Side-chain substitutions in an antibody Fv against a nitrile hydratase-like protein

The starting design was an antibody Fv set against a largely helical surface of a nitrile hydratase alpha/thiocyanate hydrolase gamma domain-containing protein from Paenibacillaceae. All structures and binding outcomes here were computed, and none was measured.

Target sequence: MSEAILRNQVIQKAWEDPGFKQRLLTDPKAALQEALGIELPDNITLRTVEEASNEFYLVIPPSPASGVMKTDLTTLSTW

Starting design: VH: EVQLVESGGGLVQPGGSLRLSCAASGFTLSDYWIHWVRQAPGKGLEWVASILQSSGFISYADSVKGRFTISADTSKNTAYLQMNSLRAEDTAVYYCARDKDTAFDYWGQGTLVTVSS VL: DIQMTQSPSSLSASVGDRVTITCRASQSVFQNVAWYQQKPGKAPKLLIYSAKKLESGVPSRFSGSRSGTDFTLTISSLQPEDFATYYCQQNFLLRATFGQGTKVEIK

Structure prediction before any mutation:
């Protein structure tokens, strides 16, 4: 709930602040940590993309059948 | 009904430590952002720290970073503020508050922390 | 950090007056502003969130507005129970900051 609102705020800032958008595309982990004042675990890799008007992304998460709980990744996947 | 109750305030010397508690009832604390906000006597409100326990997100104000640690214990439905290396300027009433839709909709009554020689 | 410059620092008004309190954000916070009322010895109470939305249980004489980075709280007809200190707060991207407060005194 509030994670979704926070994610939307990040996107909204990227739409109106070209410098922030470029940092988010170049080094998303650092950009988020600076903007939010949070620390993300060192073992997490974040990727960002900017969609073109006719560009689509299909994201395939890890299979739930593996039985591995993605506690931290599940949290980040709502981003 | 939603309630937040702060405790653990008191008198402490500069350089000392205190641990504040924020006991929540009527909702699952780990599902909400919980904030600590302080108010020095006769002064305004200052945000101190935030936690979303379910996601592990934590944020601190620059004035307290490195000295204060926010945490939560889901089994006790309670958030904590560990305050170390206390200074006179940390003297304040400390409130905890719940965040709903980017606003602090419920606040506790506050607990007074006095840092004095 | 984003600064919220609130004005006036205090005002005196009569019952029935229209009261307006303003805050300016030092940069864009979009609609992410809340207003709180605080009475002496009590915790703050949420009045307005998302710049314009009235919190449940708050009298309709309270309203909020936004123009760019300028935000206002309006009390359309001041009541005796409205004497208090009022704070604006930006809550964009977690690192919340508050205005300095406006003390409203009723004559």
């Amino acid at each position: 709930m509030s994670e979704a609102i926070l994610r939307n705020q990040v996107i909204q800032k990227a739409w109106e602040d070209p410098g922030f958008k470029q940092r988010l595309l170049t080094d998303p982990k650092a950009a988020l940590q600076e903007a939010l004042g949070i620390e993300l675990p060192d073992n997490i890799t974040l990727r960002t993309v900017e969609e073109a008007s006719n560009e689509f992304y299909l994201v395939i998460p890890p299979s739930p059948a593996s039985g591995v709980m993605k506690t931290d990744l599940t949290t980040l996947s709502t981003w | 009904e939603v309630q937040l109750v702060e405790s653990g305030g008191g008198l402490v010397q500069p350089g000392g430590s205190l641990r504040l508690s924020c006991a929540a009832s009527g909702f699952t604390l780990s599902d909400y952002w919980i904030h600590w906000v302080r108010q020095a006597p006769g002064k305004g409100l200052e945000w101190v720290a935030s936690i979303l326990q379910s996601s592990g997100f934590i944020s601190y104000a620059d004035s307290v970073k490195g000295r204060f640690t926010i945490s939560a214990d889901t089994s006790k439905n309670t958030a904590y503020l560990q305050m170390n290396s206390l200074r006179a300027e940390d003297t304040a009433v400390y409130y905890c508050a719940r965040d709903k839709d980017t606003a602090f909709d419920y606040w506790g009554q506050g607990t007074l922390v006095t840092v004095s020689s | 950090d984003i600064q919220m410059t609130q004005s006036p620092s205090s005002l005196s008004a009569s019952v029935g007056d229209r009261v307006t309190i303003t805050c300016r954000a030092s940069q864009s916070v979009f609609q992410n502003v809340a207003w709180y009322q605080q009475k002496p010895g009590k915790a703050p109470k949420l009045l307005i969130y998302s710049a314009k939305k009235l919190e449940s249980g708050v009298p309709s004489r309270f309203s909020g507005s936004r123009s760019g980075t300028d935000f206002t709280l309006t009390i359309s007809s001041l009541q005796p129970e409205d004497f208090a200190t009022y704070y604006c707060q930006q809550n964009f991207l977690l690192r919340a900051t508050f205005g300095q407060g406006t003390k409203v005194e009723i004559k």

Numbering runs sequentially along each chain, and binder residues carry the label VH or VL. The light chain lay along the target's first helix: VL F30 met Q12 and E16, VL N32 hydrogen-bonded to Q9, and VL F92, L93, L94 and R95 together covered target L6, Q9, V10, K13 and L36. In CDR-H2, VH L52 and S55 met target E3, VH F57 rested on target L40, L76 and W79, and VH S59 hydrogen-bonded to the backbone of target L36 and G37. Each mutant was made from the working design, the best so far, and compared with it.

With VH I58->T and VL F30->S in the sequence, predicted affinity fell sharply. VH I58 had only grazed target G37, I38 and E39, whereas VL F30 had lain against Q12 and E16. The mutant could not be placed reliably on the target, so there were no new contacts to read, and neither substitution could be blamed alone.

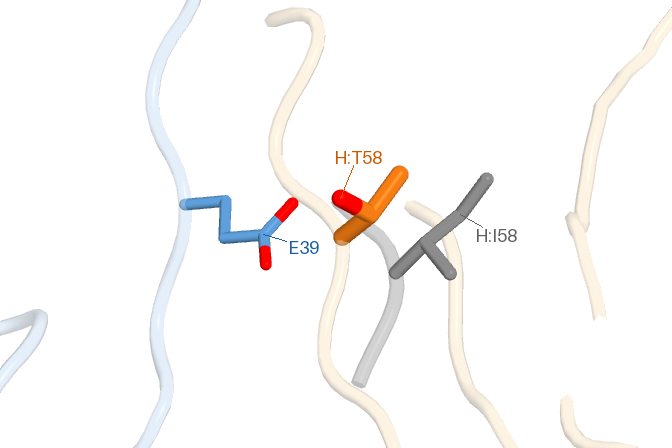
VH I58->T beside target E39, with the old side chain gray, the new one orange and the target blue. The close-ups each come from a single predicted structure, whose polar contacts are dashed; the discussion ignores those that don't recur across predictions.

Predicted binding strength for the VL F92->H mutant was far below that of the working design. The phenylalanine in CDR-L3 had packed against target Q9 and K13, and histidine gave no dependable pose. A smaller, more polar ring was presumably a poor cover for the aliphatic parts of these long side chains.

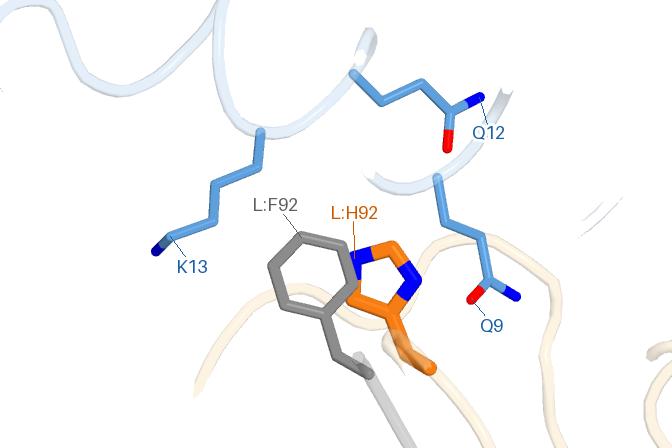
VL F92->H with target Q9, Q12 and K13.

For VH W33->F, the computed verdict was an improved binder. The tryptophan in CDR-H1 had made only glancing contact with target S2 and L6. Phenylalanine packed on target M1, while VH D99 gained a hydrogen bond to the M1 backbone and VH F57 reached target E3. The smaller ring probably let the target's N-terminus settle in. This mutant became the working design.

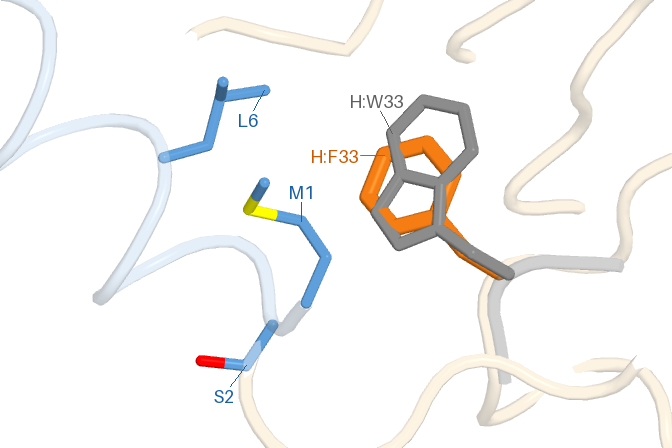
VH W33->F with target M1, S2 and L6.

As far as modelled binding went, VH T102->Y with VL F92->M was strongly detrimental. Tyrosine packed on target I5 and Q9, which threonine had only brushed, and methionine kept the phenylalanine's partners, Q9 and K13. VH S59 lost its hydrogen bond to target G37, but other contacts formed, so the contacts did not explain a drop this large.

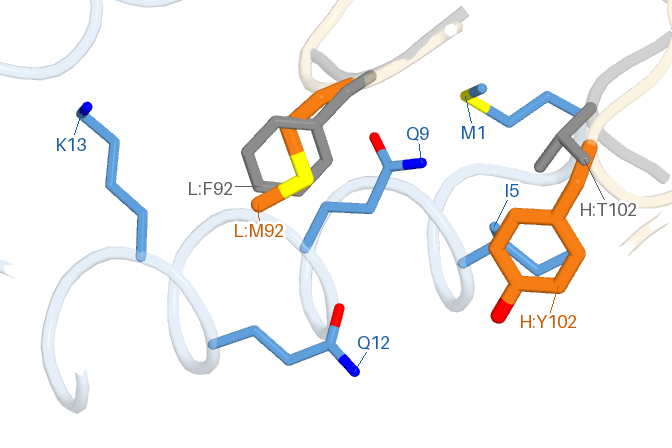
VL F92->M and VH T102->Y with target M1, I5, Q9, Q12 and K13.

With VH F57->M, the binder was expected to bind less tightly. In the working design the ring lay on target E3, I38 and W79, whereas methionine met E3 and L40. The hydrogen bond from VH S55 to target E3 disappeared, as did the packing of VL F92 on target K13. In this setting, the flexible chain apparently made an incomplete substitute for the ring.

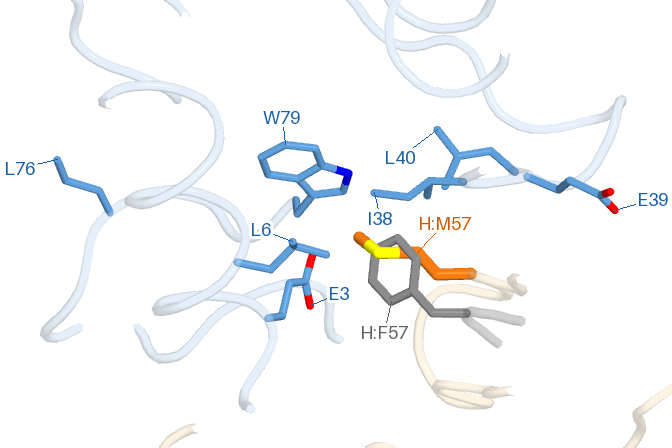
VH F57->M among target E3, L6, I38, L40 and W79.

In terms of predicted binding, VH F57->S was a step backward. Serine kept no lasting contact with the target, giving up the packing on E3, I38 and W79. A short polar side chain was probably unable to fill this largely hydrophobic site.

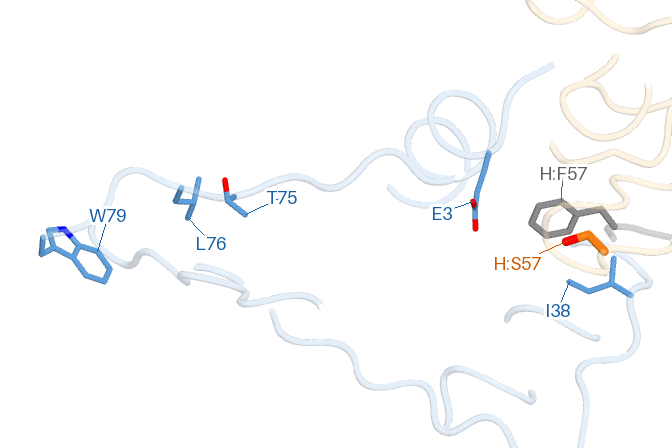
VH F57->S with target E3, I38 and W79.

Once VH S55->E and VL R95->G were introduced, computed affinity was much lower. Serine had hydrogen-bonded to target E3 and packed on T75; glutamate merely lay against E3, bringing like charges together. Glycine gave up the arginine's packing on target L36 and G37. Either change could have been costly, and the pairing did not separate them.

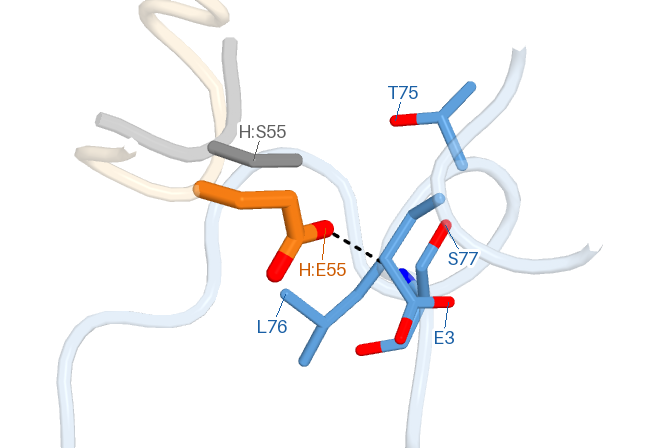
VH S55->E with target E3, T75, L76 and S77.

Modelled binding for the mutant carrying VH D101->Y and VL R95->L seemed weaker than for the working design. Tyrosine packed on target I5, which aspartate had scarcely reached. Leucine kept the arginine's contact with target L36 but not with G37. Although VL L94 also gained packing on L36, the added hydrophobic contact brought no net benefit.

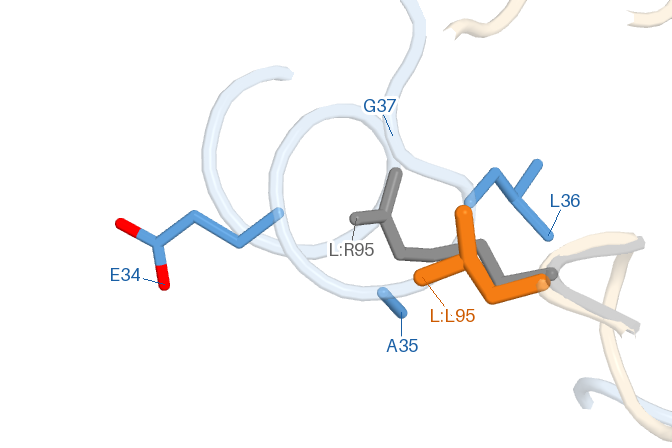
VL R95->L with target E34, A35, L36 and G37.

The computed verdict on VH F57->I was a roughly equivalent binder. Isoleucine traded target E3, I38 and W79 for L6 and L40, and VH I58 gained a backbone hydrogen bond with target E39. Against that, VH S59 lost its bond to target L36, and VL F92 left target K13. An aromatic ring thus appeared dispensable here, given a suitably shaped hydrophobic replacement. The working design kept phenylalanine.

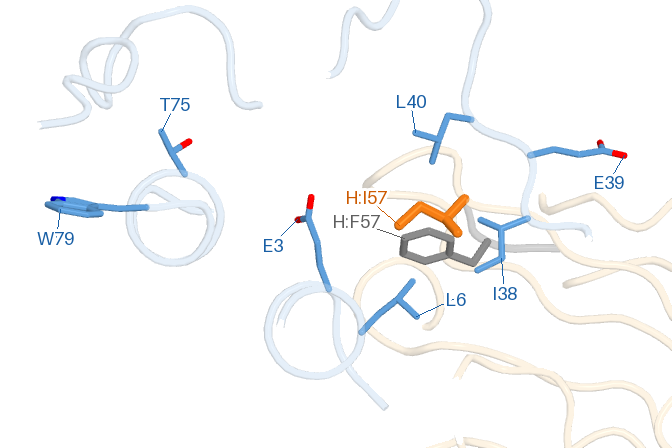
VH F57->I among target E3, L6, I38, L40 and W79.

For predicted binding, VH F57->M together with VL F92->W was beneficial. Methionine packed on target E3, I38 and L40, and tryptophan covered Q9 and Q12 instead of Q9 and K13. VH I58 and Y60 engaged target E39, although VH S55 and S59 lost their hydrogen bonds to target E3 and L36.

Since the methionine alone had lowered predicted binding, the tryptophan made the difference in this background, plausibly by laying a broader ring over the helix. It was never tested without the methionine. Both substitutions entered the working design.

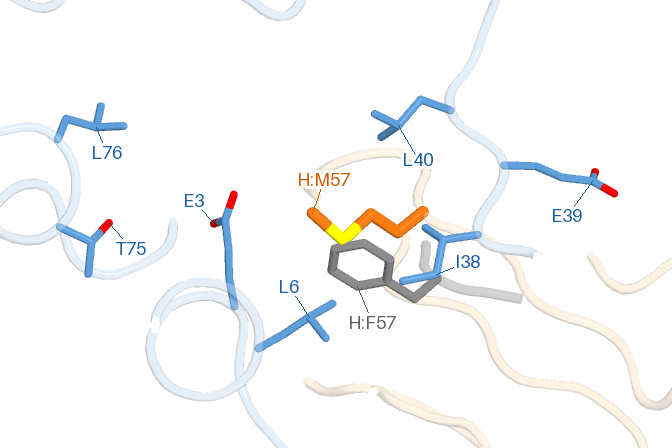
VH F57->M among target E3, L6, I38, E39 and L40.

With VH D99->Y and VH T102->S, both in CDR-H3, binding was expected to be looser. Aspartate had packed on target M1 and hydrogen-bonded to its backbone; tyrosine instead met I5 and formed a backbone hydrogen bond with S2. Serine only skimmed target I5, where threonine had packed, and VH F33 lost M1. Releasing the N-terminal residue was a plausible cause, though the two effects could not be separated.

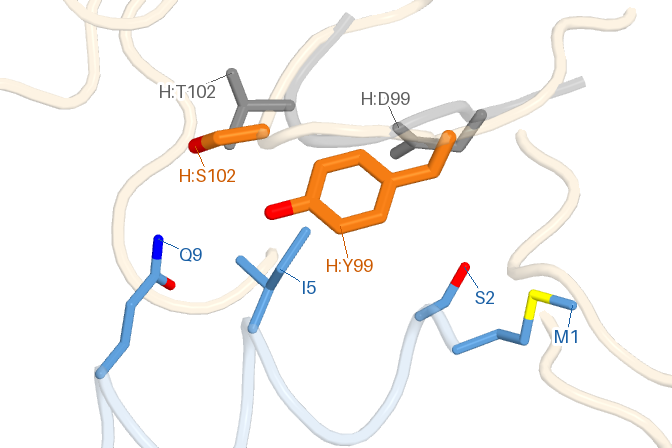
VH D99->Y and VH T102->S with target M1, S2, I5 and Q9.

In terms of modelled binding, VH I58->T alone was neither a clear gain nor a clear loss, and it was not kept. Both residues made the same backbone-to-backbone hydrogen bond with target E39, a contact that depends little on the side chain. This cast suspicion on VL F30->S in the first mutant, although the background had since changed.

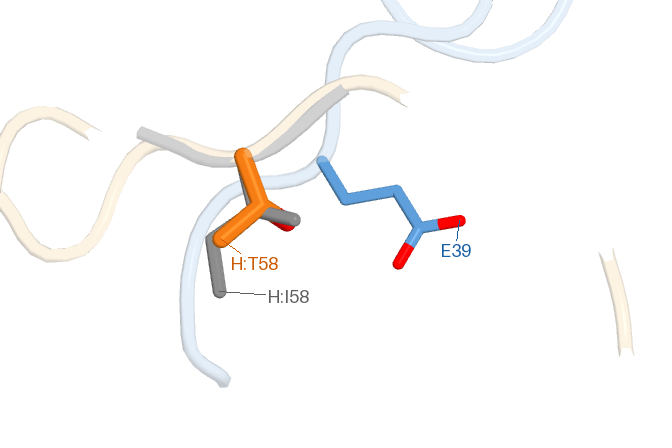
VH I58->T beside target E39.

Once VH S59->E and VL F30->N were in place, predicted affinity dropped steeply. Glutamate packed on target G37, where serine had been only loosely in touch with L36 and G37. Asparagine replaced the ring's packing on target Q12 with a hydrogen bond. The contacts alone did not explain the drop, but a carboxylate may have been unwelcome near the backbone carbonyls at the end of a target helix.

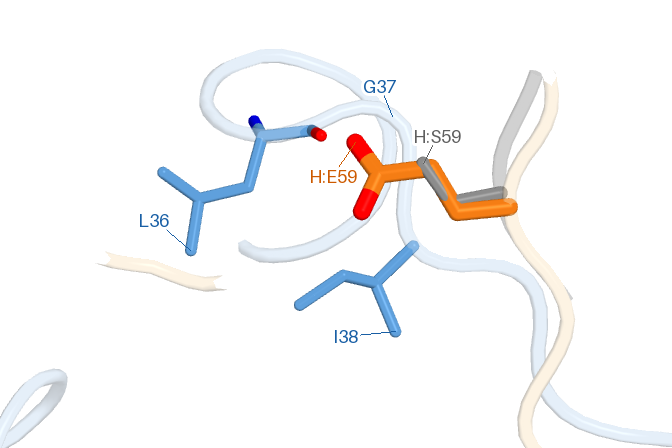
VH S59->E with target L36, G37 and I38.

Computed binding strength for the mutant with VH S59->R and VL F30->K was higher than for the working design. Arginine reached further than serine, hydrogen-bonding to the backbone of target L36 and packing on G37. Lysine exchanged packing on target Q12 for a salt bridge with E16. VL R95 also bonded to the L36 backbone, and VH F33 gained target L6.

Positive charge plausibly suited both sites, since the C-terminal end of a helix offers free carbonyls and E16 is acidic. Neither substitution was tested alone, and the pair was carried forward.

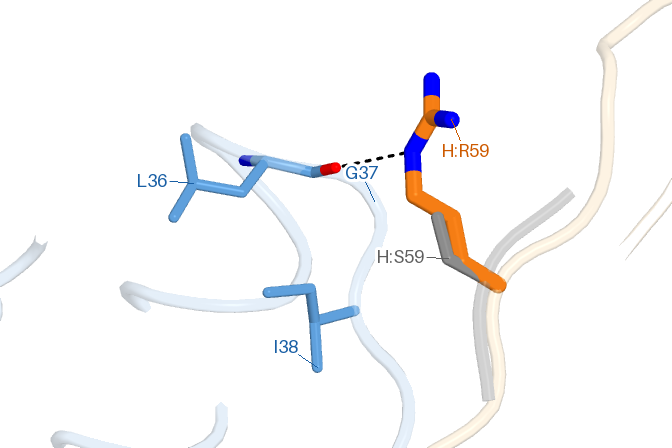
VH S59->R with target L36, G37 and I38.

The predicted verdict on VL L94->S was a severely impaired binder. Leucine had sat among target M1, L6 and I38, while serine only grazed L6 and Q9. New packing by VH R59 and D101 did not compensate. The leucine probably served as a hydrophobic anchor joining the first helix to the I38 loop.

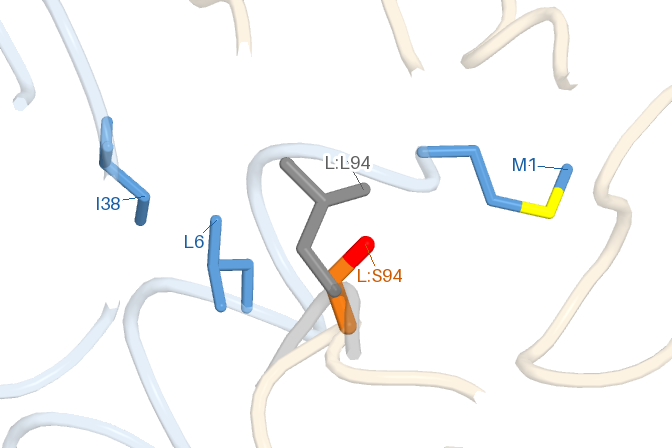
VL L94->S with target M1, L6 and I38.

As far as computed binding went, VH D99->R was highly detrimental. The aspartate's hold on target M1 was lost, and arginine made only faint contact with S2, I5, L6 and Q9. VH F33 lost target M1 and S2, and VH M57 lost target L6. As with tyrosine here, a larger residue seemed to displace the N-terminus, whose positive charge may also have favored aspartate.

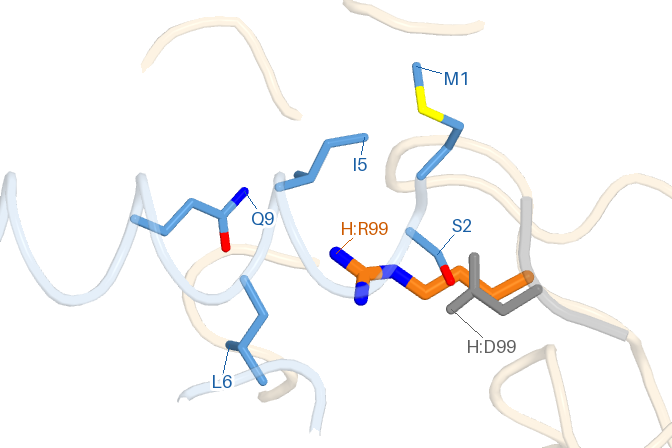
VH D99->R with target M1, S2, I5, L6 and Q9.

With VH K100->Y, the binder was expected to bind about as tightly as before. Lysine and tyrosine alike lay at the fringe of target M1, so this CDR-H3 side chain apparently contributed little. The lysine stayed.

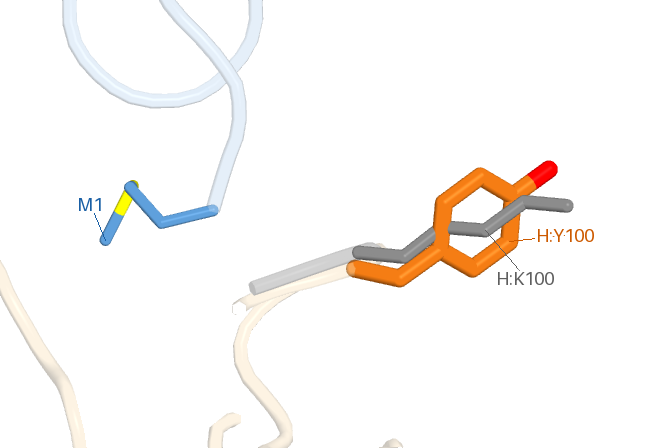
VH K100->Y near target M1.

In terms of predicted binding, VH F33->V was a step back from the working design. Phenylalanine had spanned target M1, S2 and L6. Valine retained only M1, albeit with a new backbone hydrogen bond. Taken with the original tryptophan, this suggested a preferred size: valine was too short and tryptophan too bulky.

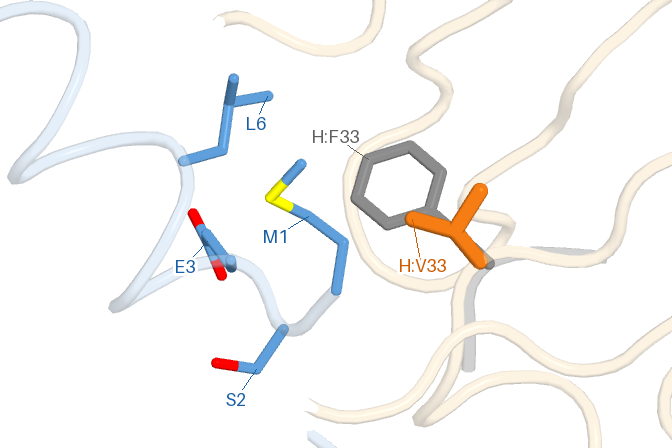
VH F33->V with target M1, S2, E3 and L6.

The best design overall carried VH W33->F, F57->M and S59->R with VL F30->K and F92->W. It was predicted to bind far better than the starting design, and its interface was modelled with confidence.

Final design: VH: EVQLVESGGGLVQPGGSLRLSCAASGFTLSDYFIHWVRQAPGKGLEWVASILQSSGMIRYADSVKGRFTISADTSKNTAYLQMNSLRAEDTAVYYCARDKDTAFDYWGQGTLVTVSS VL: DIQMTQSPSSLSASVGDRVTITCRASQSVKQNVAWYQQKPGKAPKLLIYSAKKLESGVPSRFSGSRSGTDFTLTISSLQPEDFATYYCQQNWLLRATFGQGTKVEIK

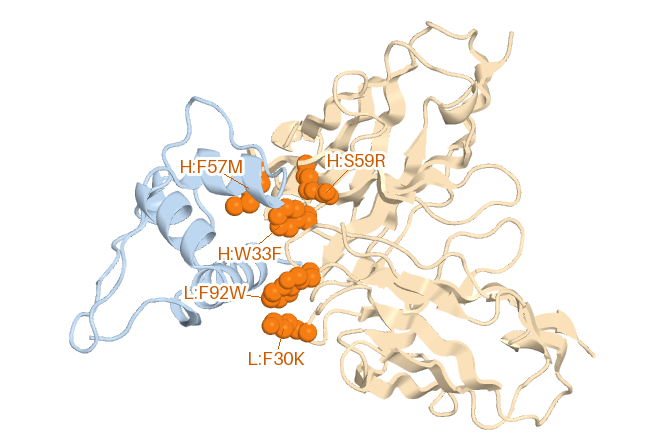
The whole final complex, with the target pale blue, the binder pale orange and the side chains that differ from the start as orange spheres.

The predictions favored a hydrophobic center over target M1, L6, I38 and L40, supplied by a medium-sized ring at VH 33, leucine at VL 94 and a sizeable nonpolar residue at VH 57, where methionine succeeded only alongside VL W92. Along the helix, they favored that broad aromatic over target Q9 and Q12, with the untested VL N32 and L93 also holding Q9. At the edges, they favored aspartate at VH 99 against the target's N-terminus and, as a pair, arginine at VH 59 by the L36 backbone and lysine at VL 30 opposite E16. VH 58 and VH 100 tolerated the changes tried.

The predictions argued against serine at VH 57 or VL 94, histidine at VL 92, and bulky or positive residues at VH 99. With less certainty, because these came in pairs, they also disfavored glutamate at VH 55 or VH 59, small polar residues at VL 30, tyrosine at VH 101 or VH 102, and removal of the arginine at VL 95.